The target is Protein ApaG from Gammaproteobacteria.

Target sequence: MDSADKVFVHVMPHYMAEESNADKNRYVFSYTVSITNETEQPVQLMSRHWIITNGETLATQEVRGDGVVGQQPIIQPGDSYTYTSGTVMEAPVGTMHGRYTMLDQDGEFFDVSIPVFTLAVTNSVH

Starting minibinder: MRRALEALRQGRRVLREALDRGHPAFAEELVAAHVMSELVRDSGSISEEQARRFRSIARQIQANLDEHRDQEDEDFVEQVRELIELLEEMEREN

Backbone model:
Amino acid sequence: MDSADKVFVHVMPHYMAEESNADKNRYVFSYTVSITNETEQPVQLMSRHWIITNGETLATQEVRGDGVVGQQPIIQPGDSYTYTSGTVMEAPVGTMHGRYTMLDQDGEFFDVSIPVFTLAVTNSVH
Amino acid sequence: MRRALEALRQGRRVLREALDRGHPAFAEELVAAHVMSELVRDSGSISEEQARRFRSIARQIQANLDEHRDQEDEDFVEQVRELIELLEEMEREN
Repeated sequence: MDSADKVFVHVMPHYMAEESNADKNRYVFSYTVSITNETEQPVQLMSRHWIITNGETLATQEVRGDGVVGQQPIIQPGDSYTYTSGTVMEAPVGTMHGRYTMLDQDGEFFDVSIPVFTLAVTNSVH
Repeated sequence: MRRALEALRQGRRVLREALDRGHPAFAEELVAAHVMSELVRDSGSISEEQARRFRSIARQIQANLDEHRDQEDEDFVEQVRELIELLEEMEREN
């Protein structure tokens, strides 16, 4: 079974109203990510790739970088790693999705998909 | 507690200035610092893992500042350095 099929990503977004400014089309969101390793070996998160879509213009932007919030955590079998980060959109609605590149203990890289989620000023799913 | 409040105030100031100046490259780290500072303020304590994460975020903010230094004025650079210092001092908040 592919290692990517046993690493699960869950994302919970939140709108940060006090840090936003609608008059300037600045909408600040945080997102809390939980990555659960259900494989039988340690996996290390090496890099992130986000694709952010503006819901009004459909324009996309991408964010790539090593690690997450300055870390490349090693996630033990059965454990989860949780972190919070954020983004700024120029519209009150949009989406994010992407992937993490992981490294297994055999030195093999593999990608884990980040499921699409909605960023919205009134995200009532919460 | 006092350091978490100071980090929140400085972080909000830096985030607002970065956004007003059109520097979205800081957003991930600044939002992370803000949320973690809120959690420390609300809990009244900081774990060793949280302290490591604050230092990592501070290091990343410094790297982002270095990458964009030619595009920034001295006042903004100093504001960011003050935030970095506050984040690095978030070791054990009681």

Every structure and outcome here is a computed prediction, with no binding measurements behind it.

## Candidate 1

Binder Val31, in helix 2, packs against the target's Met16, Ser30, Ser85 and Gly86, while Ser56, in helix 3, rests on Gly70. What happens on mutating valine 31 to glutamine and serine 56 to glutamine?

Result: Computed binding goes down sharply, and no reliable pose emerges. Either glutamine may be too long for its site.

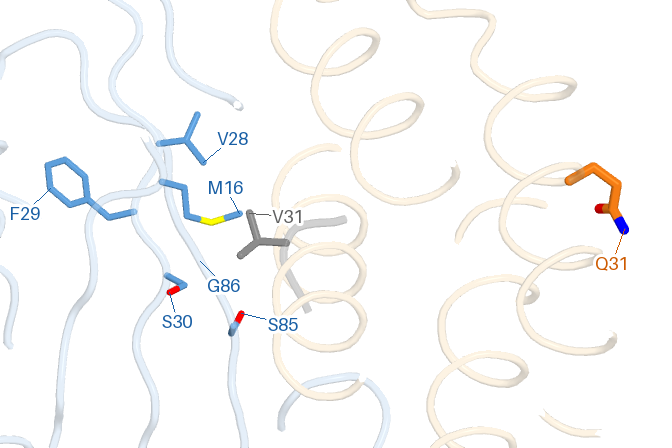
Valine 31 to glutamine, overlaid on the earlier pose near Met16 and Ser30, with the old side chain gray, the new orange and target residues blue. In every panel, a dashed line is a polar contact in that particular model; some don't hold up in repeat predictions, and the text doesn't count them.

## Candidate 2

Binder Glu28 forms a salt bridge with target Arg48 and hydrogen bonds with Tyr31 and the Ser85 backbone; Val35 touches Thr84. How do glutamate 28 to serine and valine 35 to serine fare?

Result: The pair is predicted to be tolerated, without gain, and is not kept. Ser28 touches only target Ser85, and Ser35 has no steady partner. A new salt bridge from binder Arg16 to target Glu19 may offset the losses.

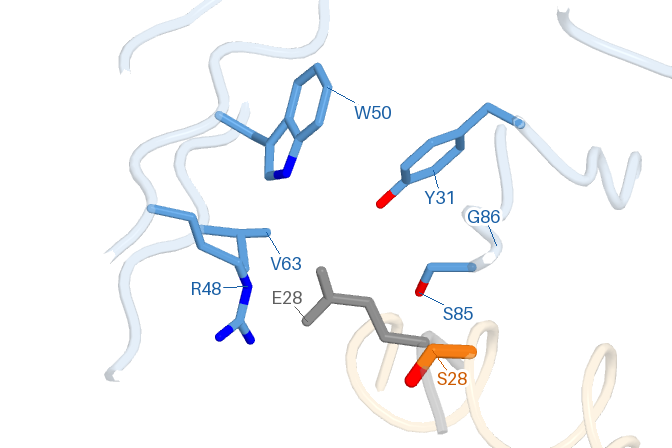
Glutamate 28 to serine, near target Tyr31, Arg48 and Ser85.

## Candidate 3

Binder Arg16 grazes target Glu18, and Val35 meets Thr84. What about arginine 16 to lysine with valine 35 to isoleucine?

Result: This candidate comes out far behind in the prediction, with no trustworthy placement. Both mutations are conservative, and the contacts offer no explanation.

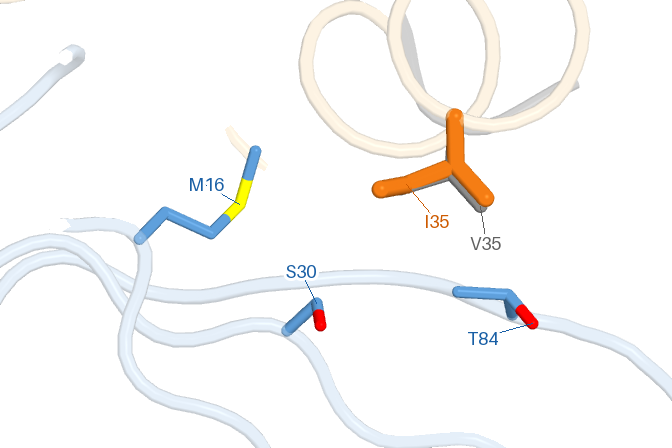
Valine 35 to isoleucine, near target Met16, Ser30 and Thr84.

## Candidate 4

Binder Leu19 contacts target Arg26 and Val88, Glu28 pairs with Arg48, and Arg53 lies on Tyr81 while bonding to the Thr82 backbone. What follows from leucine 19 to lysine, glutamate 28 to aspartate and arginine 53 to glycine?

Result: The modelled interface deteriorates badly, leaving the pose uncertain. Lysine may be repelled by target Arg26, but all three helices change at once.

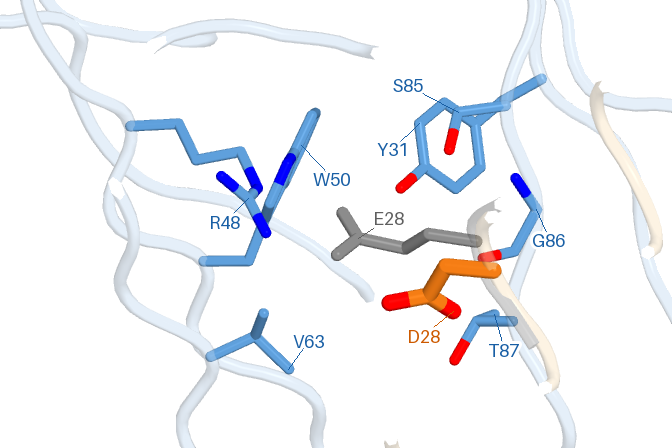
Glutamate 28 to aspartate, overlaid on the earlier pose near target Tyr31 and Arg48.

## Candidate 5

Binder Arg16 skims target Glu18, and Val31 sits against Ser30 and Gly86. Where do arginine 16 to glutamine and valine 31 to methionine lead?

Result: They are predicted to diminish binding greatly, and no dependable complex forms. Methionine is hydrophobic like valine, so length may be the problem, unless losing the arginine is responsible.

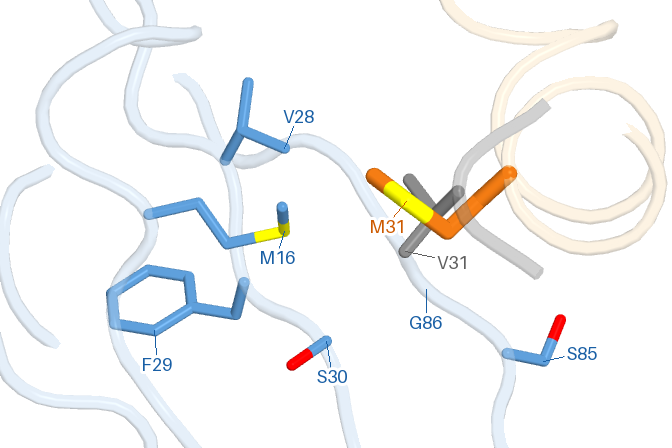
Valine 31 to methionine, near target Met16, Ser30 and Gly86.

## Candidate 6

Binder Glu28 bonds with target Tyr31 and Arg48, whereas Ile57 only brushes Val69. What do glutamate 28 to methionine and isoleucine 57 to leucine do?

Result: The pair is predicted to be very damaging, with no settled pose. Methionine may put greasy bulk among polar partners, something the small serine avoided.

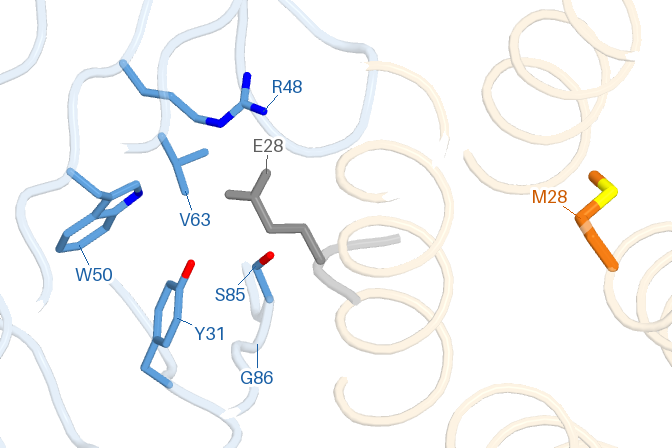
Glutamate 28 to methionine, overlaid on the earlier pose near target Tyr31 and Arg48.

## Candidate 7

Binder Val31 packs against target Ser85 and Gly86, Val35 touches Thr84, and Glu49 just reaches Tyr81. How do valine 31 to arginine, valine 35 to alanine and glutamate 49 to aspartate compare?

Result: Computed binding goes down steeply, and the binder cannot be placed reliably. Since position 35 accepted serine, a large charged residue at 31 is the likelier cause.

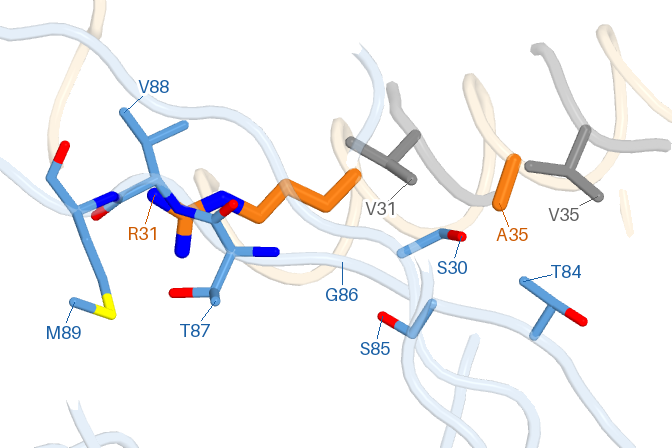
Valine 31 to arginine and valine 35 to alanine, overlaid on the earlier pose along target Thr84 to Met89.

## Candidate 8

Binder Arg12 forms salt bridges with target Glu18 and Glu19, Glu28 pairs with Arg48, and Ser56 meets Gly70. What comes of arginine 12 to methionine, glutamate 28 to aspartate and serine 56 to alanine?

Result: The modelled interface deteriorates severely, without a credible pose. Methionine cannot form salt bridges and aspartate has less reach, but neither effect is isolated.

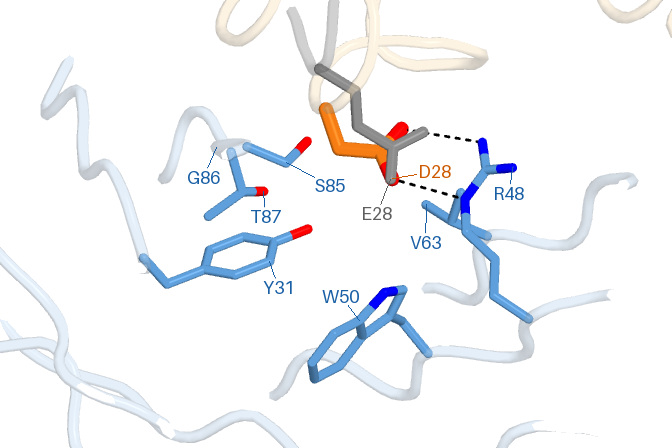
Glutamate 28 to aspartate, near target Arg48, Trp50 and Ser85.

## Candidate 9

Binder Leu15 leans on target Glu19, while Arg52 and Ile57 graze Gln71 and Val69 respectively. What about leucine 15 to valine, arginine 52 to histidine and isoleucine 57 to valine?

Result: The candidate comes out behind in the prediction. Val57 packs against target Val69, but Val15 and Arg12 both lose target Glu19, suggesting a looser hold by helix 1.

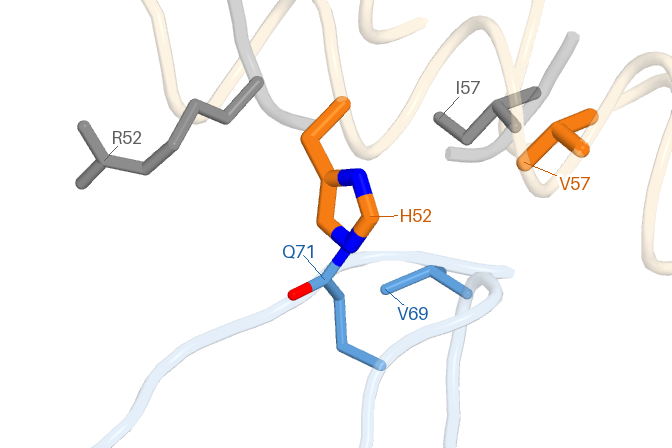
Isoleucine 57 to valine and arginine 52 to histidine, near target Val69 and Gln71.

## Candidate 10

Binder Glu28 engages target Arg48, and Arg53 contacts Tyr81 and Thr82. How do glutamate 28 to aspartate and arginine 53 to threonine perform?

Result: Computed binding goes far down, with no convincing pose. Every Asp28 candidate has behaved this way, though always with other mutations. Serine was tolerated, so a misplaced charge may cost more than a missing one.

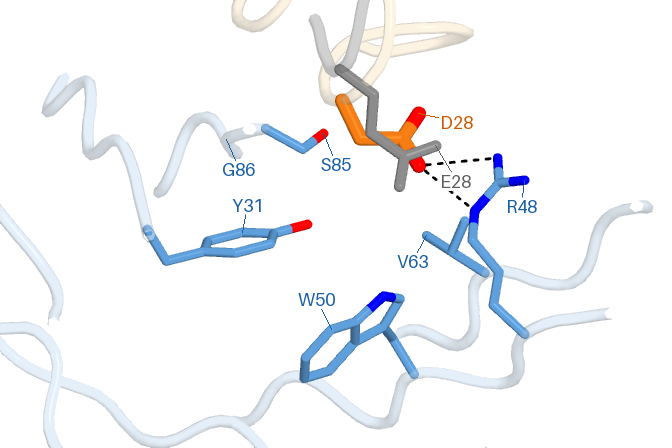
Glutamate 28 to aspartate, near target Tyr31, Arg48 and Val63.

## Candidate 11

Binder Val31 nestles among target Met16, Ser30, Ser85 and Gly86, and Arg52 brushes Gln71. What happens with valine 31 to glycine and arginine 52 to glutamine?

Result: These are predicted to be highly damaging, and the pose becomes unreliable. Glycine probably leaves a gap and may destabilize helix 2.

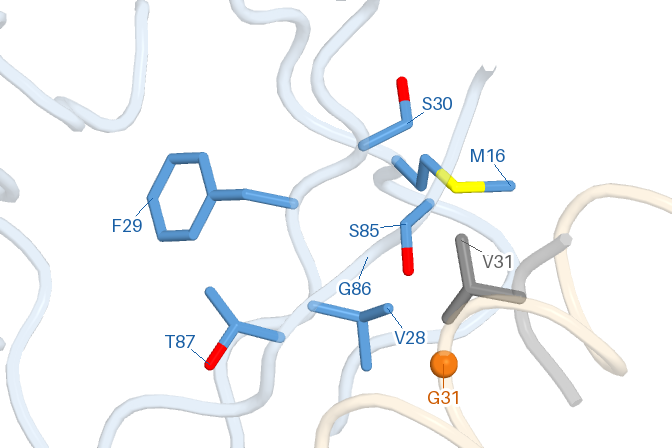
Valine 31 to glycine, near target Met16, Ser30 and Gly86.

## Candidate 12

Binder Arg12 pairs with target Glu18 and Glu19; Leu19 touches Val88 and makes a backbone hydrogen bond with Arg26. What do arginine 12 to glycine and leucine 19 to isoleucine bring?

Result: The modelled interface improves, and this becomes the working design. Gly12 has no steady partner, but Ile19 packs against target Arg26 and Val88. Binder Ala32 and Ile57 settle on target Val69, and Ser56 bonds to Gln71. Better packing plausibly outweighs the lost salt bridges, though neither mutation is tested alone.

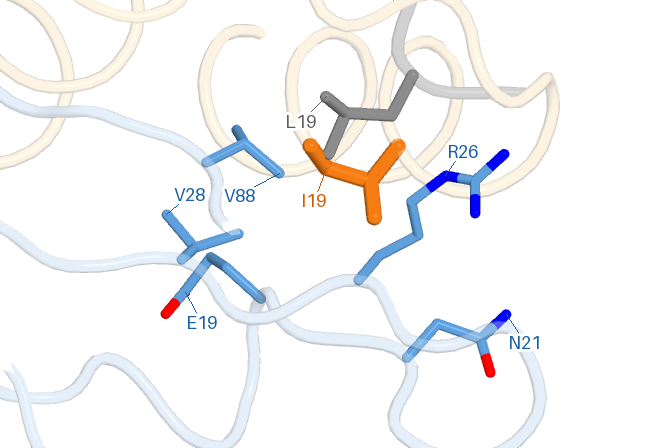
Leucine 19 to isoleucine, near target Arg26, Val28 and Val88.

## Candidate 13

In the new working design, Val31 still lies against target Ser30 and Gly86, and Arg53 against Tyr81. What about valine 31 to isoleucine with arginine 53 to phenylalanine?

Result: Computed binding holds roughly level, so the working design stays. Ile31 trades target Ser85 for Val28 and Thr87, while Phe53 leaves Tyr81 and Thr82 for Val69. Gains and losses may cancel.

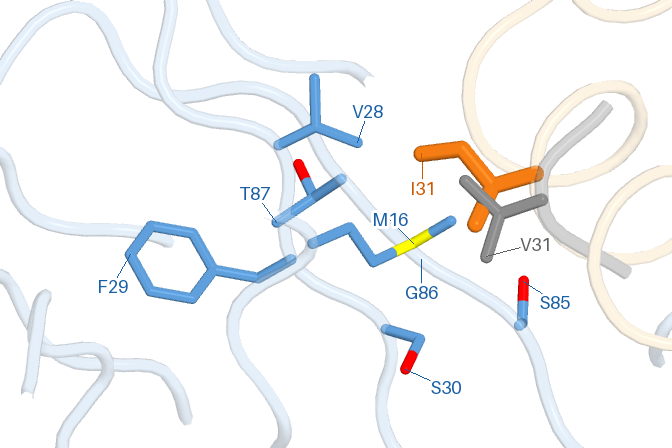
Valine 31 to isoleucine, near target Val28, Ser30 and Thr87.

## Candidate 14

Binder Gly22, in a loop, has no steady partner; Ser56 touches target Gly70 and bonds to Gln71. How do glycine 22 to glutamate and serine 56 to leucine fare?

Result: They are predicted to diminish binding substantially. Glu22 gains a salt bridge with target Arg26, but Leu56 retains only packing on Gln71. Leucine may crowd that target loop, or the binder's own loop may need glycine's flexibility.

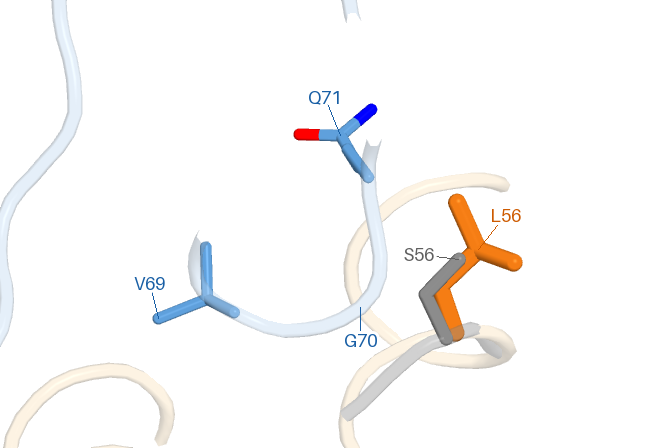
Serine 56 to leucine, near target Val69, Gly70 and Gln71.

## Candidate 15

Binder Arg13 and His23 make no lasting target contact, and Ile57 rests on target Val69. What follows from arginine 13 to alanine, histidine 23 to phenylalanine and isoleucine 57 to valine?

Result: The candidate comes out far behind in the prediction. The mutated positions show the same contacts, yet binder Ile19 loses target Val88 and Ala32 loses Val69, hinting at an indirect shift.

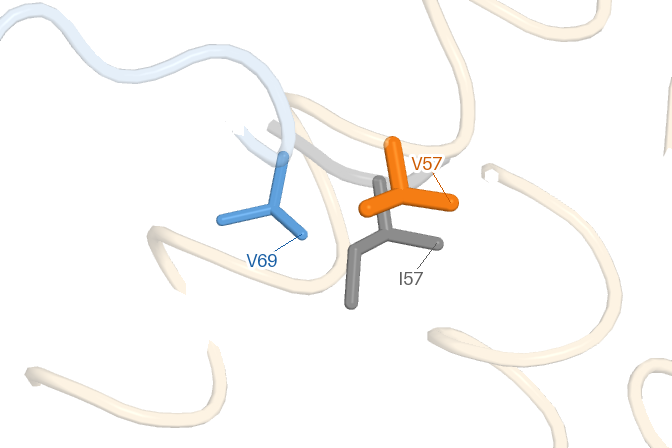
Isoleucine 57 to valine, beside target Val69.

## Candidate 16

Binder Gly12 has no steady partner, Val31 packs around target Ser30, and Ser56 contacts Gly70 and Gln71. Where do glycine 12 to arginine, valine 31 to isoleucine and serine 56 to glycine lead?

Result: They are predicted to boost binding and are carried forward. Arg12 does not regain its salt bridges, but Ile31 again reaches target Val28 and Thr87. Gly56 only grazes the target, and binder Arg52 gains a backbone hydrogen bond with Gln71. Fuller packing and more room for helix 3 may both contribute.

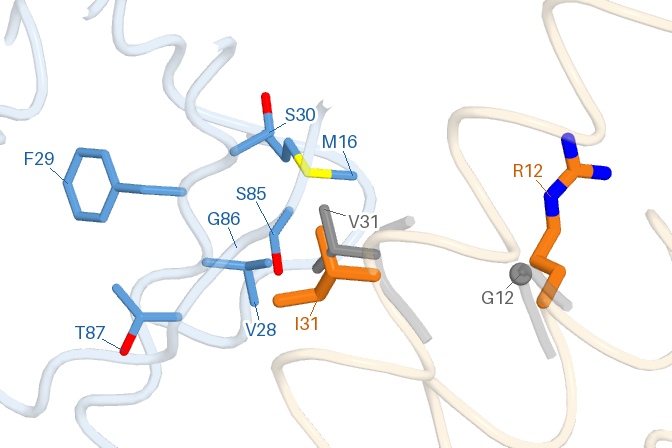
Valine 31 to isoleucine and glycine 12 to arginine, with target Met16, Val28, Ser30 and Thr87.

## What ApaG asks of a binder

Candidate 16 is the best overall and comes out far ahead of the start in the prediction, with a confidently modelled interface. Its net mutations are leucine 19 to isoleucine, valine 31 to isoleucine and serine 56 to glycine.

Final sequence: MRRALEALRQGRRVLREAIDRGHPAFAEELIAAHVMSELVRDSGSISEEQARRFRGIARQIQANLDEHRDQEDEDFVEQVRELIELLEEMEREN

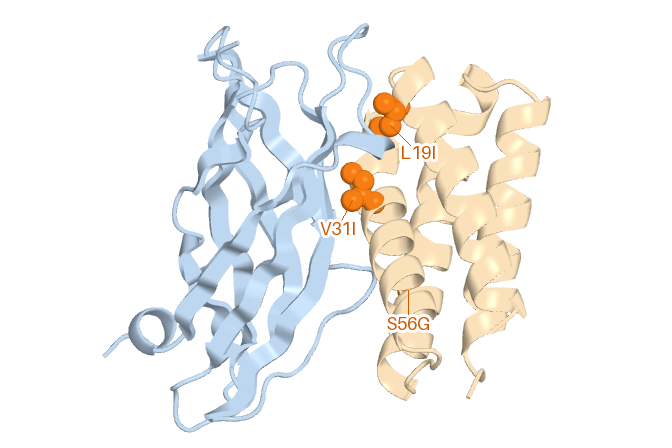
The final complex, with the target pale blue, the binder pale orange and side chains that differ from the start as orange spheres.

The predictions favor compact, branched hydrophobic side chains at the center: binder Ile31 against target Met16, Val28, Ser30, Gly86 and Thr87, and Ile19 against Arg26, Val28 and Val88. Around these, they favor keeping Leu15 on target Glu19, Glu28 paired with Arg48, Arg53 on Tyr81 and Ile57 on Val69, with serine or glycine at 56. The salt bridges from positions 12 and 28 each appear dispensable.

The predictions argue against long side chains or glycine at 31, aspartate or methionine at 28, lysine at 19 and bulk at 56. Because every candidate combines mutations, these preferences remain inferences.